The starting design was a 71-residue helical minibinder set against a lipopolysaccharide-assembly protein from Candidatus Ornithobacterium hominis, possibly a single domain of it. All structures and effects on binding described here are computed estimates, not measurements.

Target sequence: MLFWNCYTFTGSSLDERYQTVNIMMFPNYAPLQNPKLSQQFTEDLKLRFDQRTRMSLTNTDEANIIISGEITNYNVTPVNIVSGDRAAKNRLTITIKVDYINNVEEDKGFTKSYSQYEDFEANQSLDMVEDEMVQEINQKLIDLIYNDIVADW

Starting design: SSPEYRMALLAQLTRNSFKAYGENLKERKEAADAGDDEEVAEIDKVNEGIAKSVGMSIEDFQRAYERWLAQ

The predicted pose of the binder on its target:
């Protein structure tokens, strides 16, 4: 028993009570709905847990932890600050609400909203840059969510 | 992505650009009243950039803004 705990170097905590995770589909309830975002975010979050932990993905409410939530905002707005001769920029912001249930340590669950952004030059076509920005924003959101969930393992 | 999604995305950016423009016009008036020509010029550069972000000249953007306020 103790031998296995001493050998684990997968980037997860050493707490063996955390064996299963249920990551539910994150529906998109933003006023503006990027059609790919729900599936892309959900699959990337699953991948993070699969790559960084030894946990098994499950579909049951009996999982040791349950991660669910929703996409609540998807917003493009100009950034008002212009320095020198630089063109103005636009900002894409994505906001996701996360519901975390911990069935091992019931007091560690939480509900929290996360918001991240990427800026792009006003002269760039949004059609050309949107997919790359969404991927970058999703990774930043997942970094924060993952670290908040696994911080005390 | 679909034409409908692209139109909705551009419409959102346009509405947000109108909101930012209105706030900038308030700041521009204050700077002009104070004689701060440098700040007025910086605000004009920002507003020109906002119009470009939706593919418009500043003149066309201002006309569109006025129509948006009137609805």
């Amino acid at each position: 028993m103790l031998f296995w705990n001493c050998y684990t170097f997968t980037g997860s905590s050493l707490d063996e009570r955390y064996q299963t995770v249920n990551i539910m589909m994150f529906p998109n309830y933003a006023p503006l709905q990027n059609p790919k975002l729900s599936q892309q975010f959900t699959e990337d979050l699953k991948l993070r847990f699969d790559q960084r932990t030894r946990m098994s993905l499950t579909n049951t409410d009996e999982a040791n932890i349950i991660i669910s939530g929703e996409i609540t905002n998807y917003n493009v707005t100009p950034v008002n600050i212009v320095s020198g001769d630089r063109a103005a920029k636009n900002r894409l912001t994505i906001t996701i609400k996360v519901d975390y249930i911990n069935n091992v340590e019931e007091d560690k669950g939480f509900t929290k909203s996360y918001s991240q952004y990427e800026d792009f030059e006003a002269n760039q076509s949004l059609d050309m840059v949107e997919d790359e920005m969404v991927q970058e924003i999703n990774q930043k959101l997942i970094d924060l969510i993952y670290n908040d969930i696994v911080a005390d393992w | 992505s679909s034409p409908e999604y692209r139109m909705a995305l551009l419409a959102q950016l346009t509405r947000n650009s109108f909101k930012a423009y209105g706030e900038n016009l308030k700041e521009r008036k204050e700077a002009a009243d104070a004689g701060d020509d440098e700040e007025v010029a910086e605000i004009d550069k920002v507003n020109e950039g906002i119009a470009k972000s939706v593919g418009m000249s500043i003149e066309d953007f201002q006309r569109a803004y006025e129509r948006w306020l009137a609805q």

The binder's first helix made most of the contacts. Tyr5 lay along the target loop from Leu32 to Pro35 and hydrogen-bonded to target Asn34, Tyr74 and Glu130. Leu9 and Leu13 supplied nonpolar packing, while Gln12 and Asn16 hydrogen-bonded to the target strand running from Tyr74 to Pro78. On the binder's second helix, Val46, Ile50 and Ser53 rested against target Asn80, Pro78 and Ala122, respectively. Each round was compared with the best design so far, called the parent sequence.

## Round 1: Gln12Ser + Ser53Ala

Gln12 had contacted target Leu32 and Asn75 and hydrogen-bonded to the backbone of target Tyr74 and Val76; Ser53 had rested on target Ala122. The variant ranked lower and was dropped. Ser12 only grazed the strand, Ala53 formed a backbone hydrogen bond to target Asn90, and binder Tyr5 lost its bond to target Asn34. Either change could have been responsible.

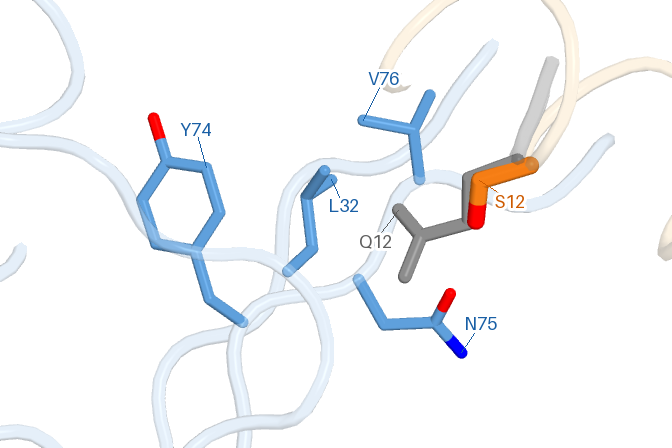
Gln12Ser beside target Leu32, Tyr74, Asn75 and Val76, with the old side chain gray, the new one orange and target residues blue. These views use one predicted model apiece and draw its polar contacts as dashes; the description keeps to bonds found in a majority of the models.

## Round 2: Ser2Pro + Lys52Ile

Ser2, ahead of the first helix, had no lasting target contact, and Lys52, on the second, only brushed target Ala122. This pair ranked higher and became the parent sequence. Pro2 settled against target Pro35 and Ile52 against target Asn123. Added packing at both edges of the site may have outweighed the loss of the binder's Tyr5 bond to target Asn34 and its Val46 contact with target Asn80.

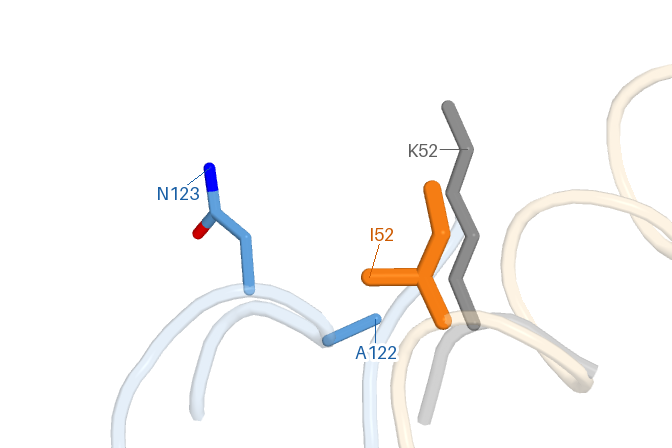
Lys52Ile near target Ala122 and Asn123.

## Round 3: Arg6Lys

In the parent sequence, Arg6 made only glancing contact with target Asp127. Lysine ranked higher and was kept. It formed a salt bridge with target Glu130, while binder Ser53 gained a hydrogen bond to target Asn90 and binder Gln12 lost one to target Asn75. Since both side chains are positive, the gain probably came from better placement of the charge against this acidic helix.

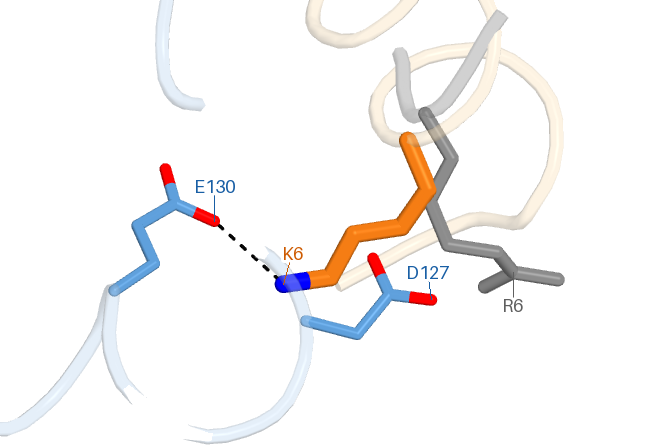
Arg6Lys with target Asp127 and Glu130.

## Round 4: Gln62Arg

Gln62, on the second helix, had no steady contact with the target. The ranking was essentially unchanged, and the parent sequence stayed. Arginine made no lasting contact either, so its charge apparently had no partner to act on.

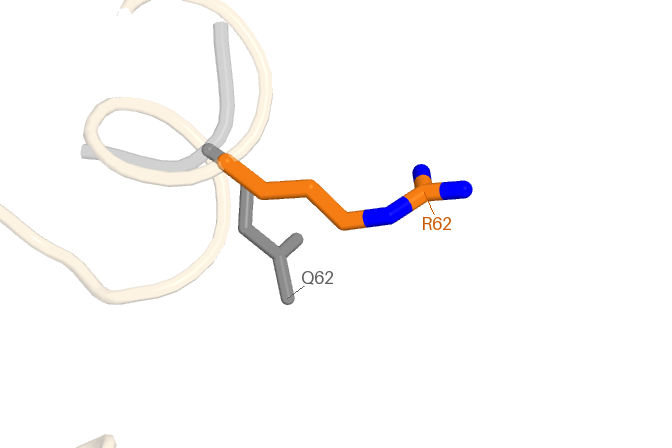
Gln62Arg, with no target residue near enough to be drawn.

## Round 5: Gln12Asn + Asn16Ala

Both original amides had bonded to the target strand: Gln12 to the backbone of Tyr74 and Val76, and Asn16 to Asn75 and the Val76 backbone. The double change ranked far lower. Asn12 retained only packing on target Leu32, and Ala16 touched target Pro78. Removing both sets of hydrogen bonds probably loosened the helix from the strand, though the two losses could not be weighed separately.

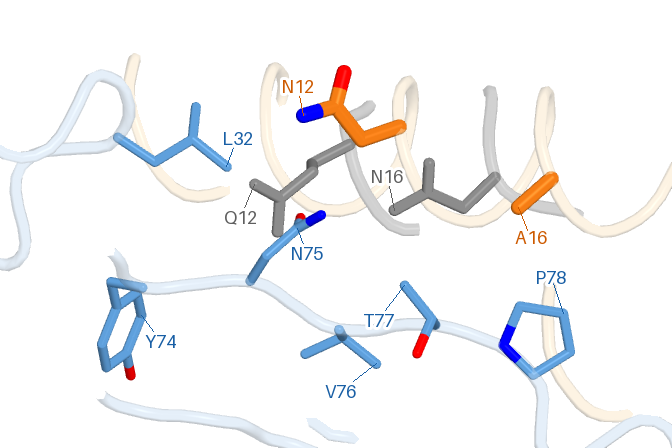
Gln12Asn + Asn16Ala beside target Leu32 and the strand from Tyr74 to Pro78.

## Round 6: Gln12Leu + Asn24Ser

Gln12 had bridged target Leu32 and the strand backbone, whereas Asn24, farther along the first helix, just reached target Asn80. The result ranked below the parent sequence. Leu12 lay against target Leu32 and Val76 without hydrogen bonds, and Ser24 lost touch with the target. Binder Ala20 also left target Pro78, and binder Ser53 lost its bond to target Asn90, suggesting a wider shift in fit.

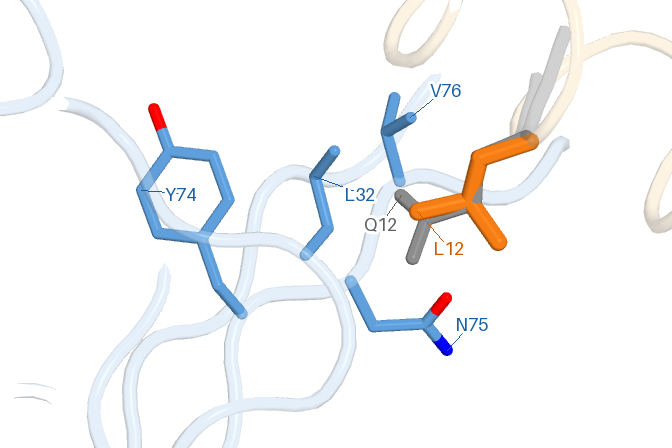
Gln12Leu with target Leu32, Tyr74, Asn75 and Val76.

## Round 7: Gln12Ile + Ser17Val

These changes replaced Gln12, with its bonds to the strand backbone, and Ser17, which lightly touched target Pro78. The design ranked much lower. No reliable bound arrangement emerged, leaving no new contacts to interpret. Side chains that branch close to the backbone may have fitted this helix poorly, but that remained conjecture.

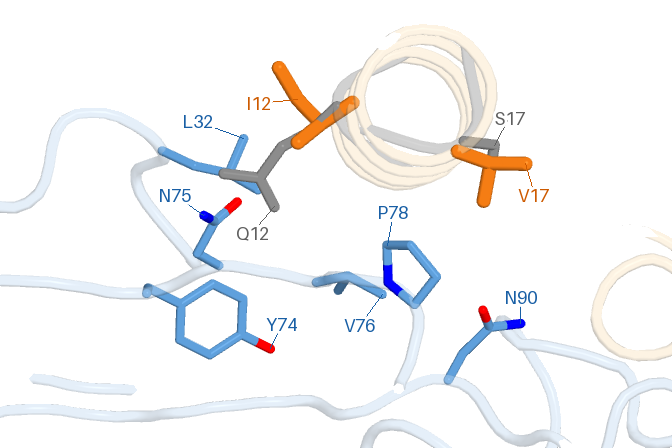
Gln12Ile + Ser17Val with target Leu32, Tyr74, Asn75, Val76, Pro78 and Asn90.

## Round 8: Ser1Thr + Leu13Ile

The terminal Ser1 had skimmed target Pro35 and Lys36, while Leu13 covered target Val76, Thr77 and Pro78. Together the changes ranked lower. Thr1 made no steady contact, Ile13 reached only target Val76, and binder Leu9 lost its contact with that same valine. Isoleucine's different branching plausibly covered the strand less well, although a contribution from Thr1 could not be excluded.

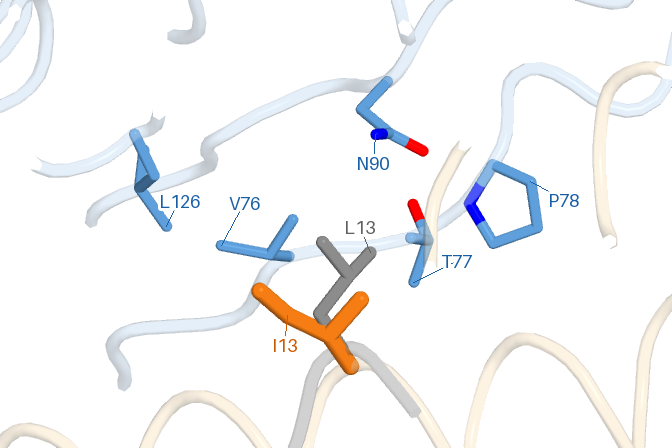
Leu13Ile among target Val76, Thr77, Pro78, Asn90 and Leu126.

## Round 9: Ser1Asn + Gln12Arg

Ser1 had been at the fringe, near target Pro35 and Lys36, and Gln12 had been bonded to the backbone of target Tyr74 and Val76. This variant fell far below the parent sequence in rank. Asn1 gained packing on target Pro35, but Arg12 touched only target Leu32. A long, charged side chain may have been hard to accommodate beside that leucine without a polar partner.

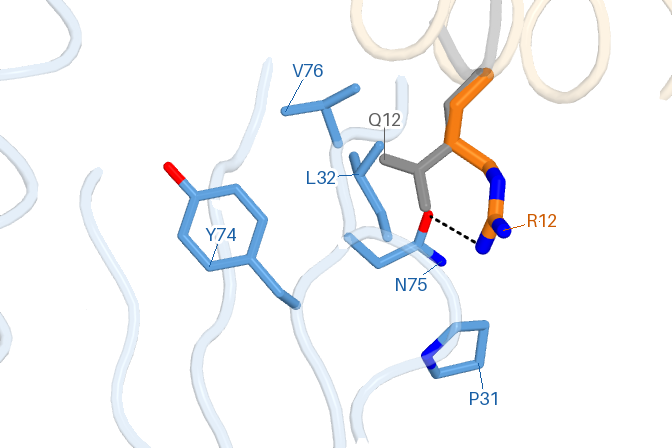
Gln12Arg with target Pro31, Leu32, Tyr74, Asn75 and Val76.

## Round 10: Leu13Asn

Leu13, which spanned target Val76, Thr77 and Pro78, was changed alone. Asparagine ranked far lower. It kept only the contact with target Val76, and binder Ala20 came away from target Pro78. New contacts from binder Gln12, Ile52 and Ser53 did not compensate. The likely cost was placing a polar amide on a largely nonpolar patch that leucine had covered well.

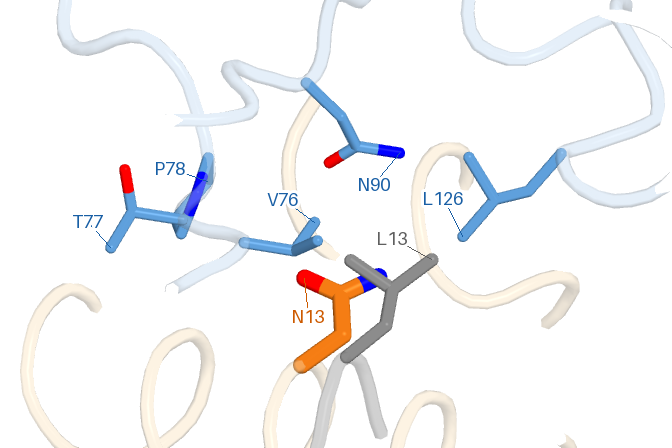
Leu13Asn among target Val76, Thr77, Pro78, Asn90 and Leu126.

## Round 11: Gln12Ile + Leu13Ile

Of these neighbors, Gln12 had hydrogen-bonded to the target strand and Leu13 had lain across it. The two isoleucines ranked far lower. Ile12 touched only target Val76, while Ile13 contacted target Val76, Phe120 and Leu126 in place of the run from Val76 to Pro78. Binder Ala20 and Ser53 lost their contacts with target Pro78 and Asn90. Nonpolar character alone seemed insufficient; shape probably mattered too.

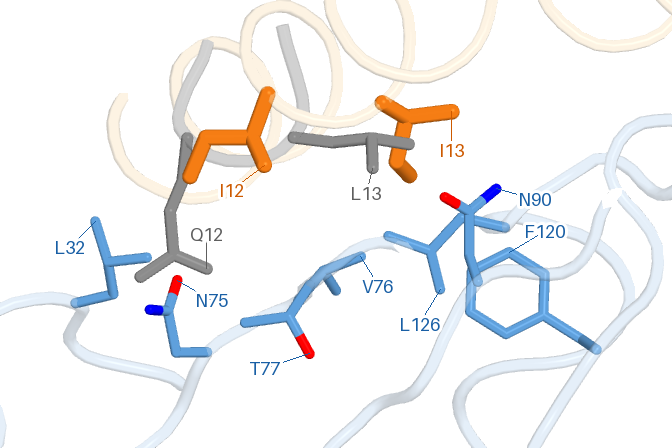
Gln12Ile + Leu13Ile with target Leu32, Asn75, Val76, Thr77, Asn90, Phe120 and Leu126.

## Round 12: Leu9His + Gly49Phe

Leu9 had nestled among target Leu32, Val76, Leu126 and Glu130, and Gly49 had faint contact with target Ala88 and Ala122. The combination ranked lower. His9 hydrogen-bonded to target Glu130 and the Gln33 backbone, and Phe49 lay against both alanines. However, His9 no longer reached target Val76 or Leu126, and binder Tyr5 lost its contacts with target Leu32, Gln33 and Tyr74. The new bonds may have come at the expense of a better existing fit.

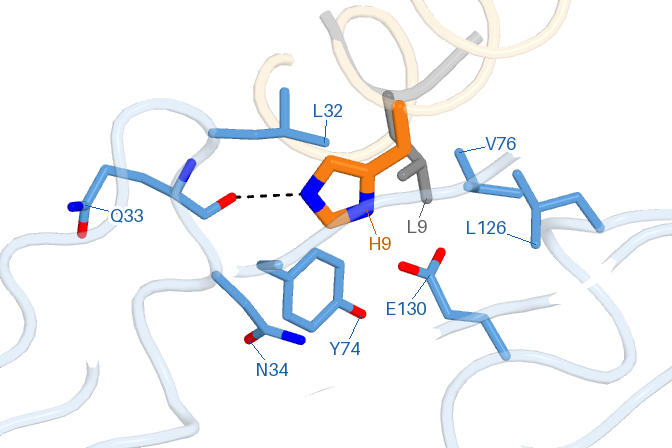
Leu9His with target Leu32, Gln33, Asn34, Tyr74, Val76, Leu126 and Glu130.

## Round 13: Gly55Glu + Met56Leu

Neither Gly55 nor Met56, both on the second helix, had held a steady target contact. The pair ranked higher and was carried forward as the parent sequence. Leu56 packed against target Asn123 and Gln124, binder Asp60 gained a hydrogen bond to target Ser125, and binder Leu13 reached target Asn90. Glu55 remained out of contact, but replacing a flexible glycine may have steadied the helix. Either effect, or both, could explain the gain.

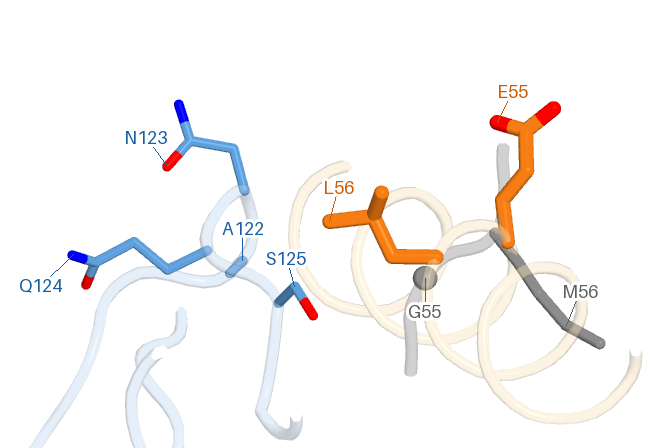
Gly55Glu + Met56Leu beside target Ala122, Asn123, Gln124 and Ser125, with the old binder overlaid on the new pose.

## Round 14: Gln12Met + Ser53Tyr

Gln12 still touched target Leu32 and bonded to the strand backbone; Ser53 hydrogen-bonded to target Asn90 and rested on target Ala122. The variant ranked far lower. Met12 contacted target Leu32 and Asn75, and Tyr53 reached target Asn90, Phe120, Ala122 and the Leu126 backbone. Meanwhile, binder Leu13 lost target Thr77 and Asn90, and binder Ile52 lost target Asn123. The bulky ring may have displaced its neighbors.

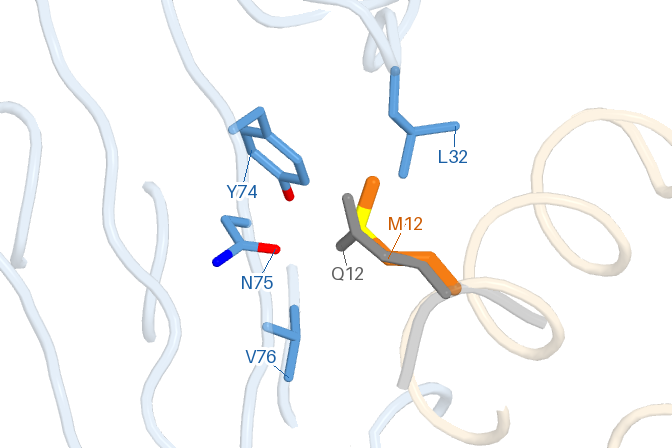
Gln12Met with target Leu32, Tyr74, Asn75 and Val76.

## Round 15: Gly49Ala + Ser53Gly

Gly49 had just brushed target Ala122, while Ser53 lay on it and bonded to target Asn90. A lower ranking followed. Ala49 gained contacts with target Val82, Ala87 and Ala88, but Gly53 lost the hydrogen bond. Binder Ala20 and Ile50 left target Pro78, and binder Ile52 left target Asn123. The second helix appeared to have shifted to a less favorable position, despite a new salt bridge from binder Glu48 to target Arg86.

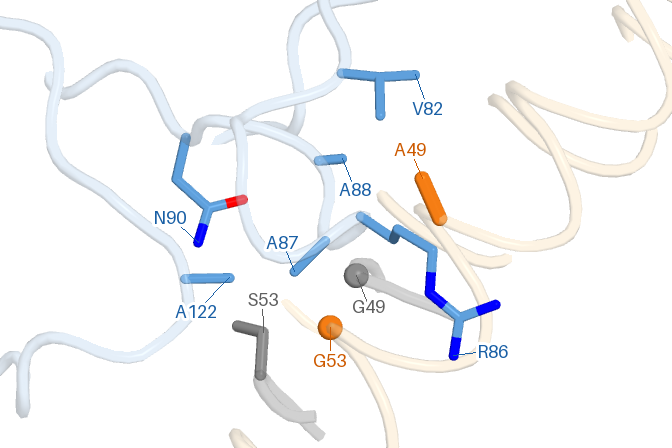
Gly49Ala + Ser53Gly with target Val82, Arg86, Ala87, Ala88, Asn90 and Ala122.

## Round 16: Asn16Ile

Asn16 had hydrogen-bonded to target Asn75 and the Val76 backbone while resting on target Thr77. This single change ranked far lower. Isoleucine preserved only the threonine contact, and binder Gln12 lost both its backbone bonds and its packing on target Leu32. Asn16 therefore seemed to hold this part of the helix against the strand, a role that would also help explain round 5.

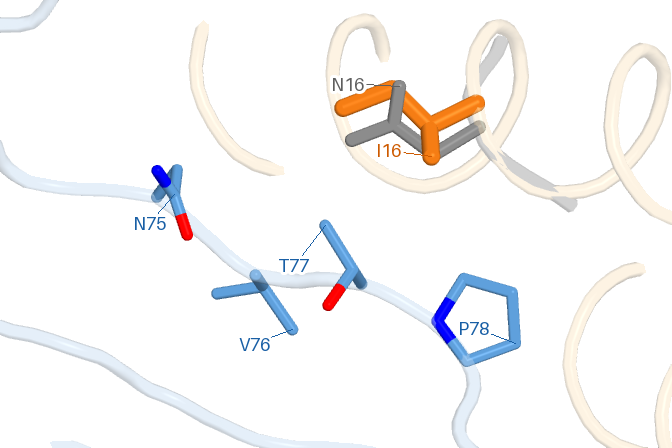
Asn16Ile beside target Asn75, Val76, Thr77 and Pro78.

## Round 17: Gln12Ala

Here Gln12, with its contact on target Leu32 and bonds to the backbone of target Tyr74 and Val76, was changed by itself. The variant ranked about level with the parent sequence, which was retained. Ala12 only grazed target Leu32 and Val76. The glutamine's bonds thus appeared dispensable in this background, perhaps because Asn16 remained and alanine favors helices. Earlier losses involving position 12 could have reflected the particular replacement, the accompanying change or a different parent sequence.

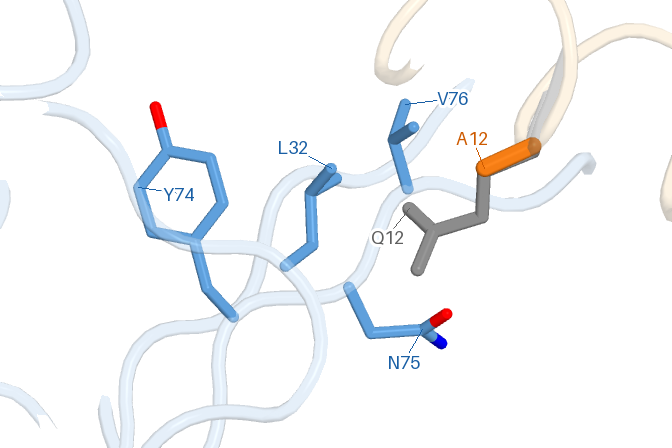
Gln12Ala with target Leu32, Tyr74, Asn75 and Val76.

## Round 18: Gln12Met + Glu42Met

Gln12 had the same contacts with target Leu32 and the strand backbone, and Glu42, on the second helix, had no lasting ones. The ranking hardly moved, and the parent sequence stood. Met12 lay against target Leu32, Asn75 and Val76, possibly trading hydrogen bonds for packing, while Met42 stayed clear of the target. Because methionine was tolerated here, Ser53Tyr became the likelier cause of the drop in round 14.

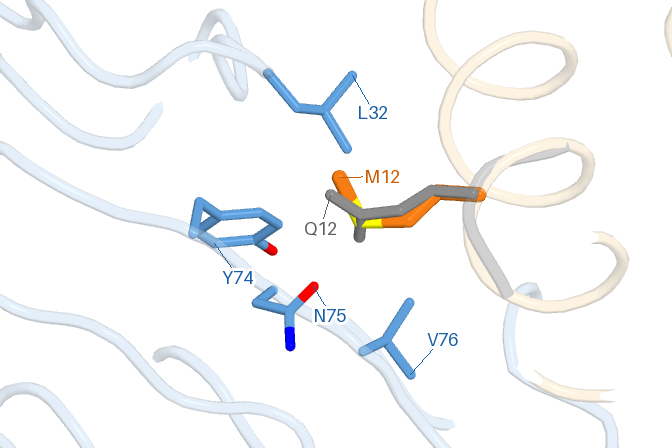
Gln12Met with target Leu32, Tyr74, Asn75 and Val76.

## The final design and what the target favors

The best design was the one from round 13. It carried Ser2Pro + Arg6Lys + Lys52Ile + Gly55Glu + Met56Leu, ranked far higher than the starting design and had a confidently predicted interface.

Final design: SPPEYKMALLAQLTRNSFKAYGENLKERKEAADAGDDEEVAEIDKVNEGIAISVELSIEDFQRAYERWLAQ

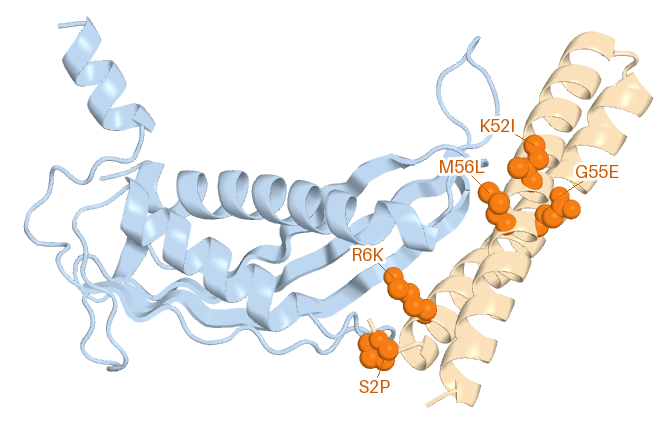
The final complex, with the target pale blue, the binder pale orange and the side chains that differ from the start as orange spheres.

The predictions favored preserving the binder's first helix as the core of the interface. The clearest preferences were for leucine at position 13, covering the strand around target Val76, and asparagine at position 16, hydrogen-bonding to target Asn75 and the Val76 backbone. Lysine was preferred to arginine at position 6, facing target Asp127 and Glu130. Binder Tyr5, never varied, joined the target's Leu32 loop to Tyr74 and Glu130, with Leu9 providing nonpolar packing alongside. Position 12 accepted alanine or methionine without gain.

Around this core, the predictions favored added packing: binder Pro2 on target Pro35, and binder Ile52 and Leu56 along target Asn123 and Gln124, although each arrived with a second change. The small, polar Ser53 appeared well suited to its place by target Asn90 and Ala122.

The clearest things to avoid were asparagine at binder position 13 and isoleucine at 16. Evidence from paired changes also argued against isoleucine at 12 or 13, arginine at 12 and a bulky ring at 53. Changes at positions 42 and 62, away from the target, brought no evident benefit, and new contacts tended not to help when they displaced established ones.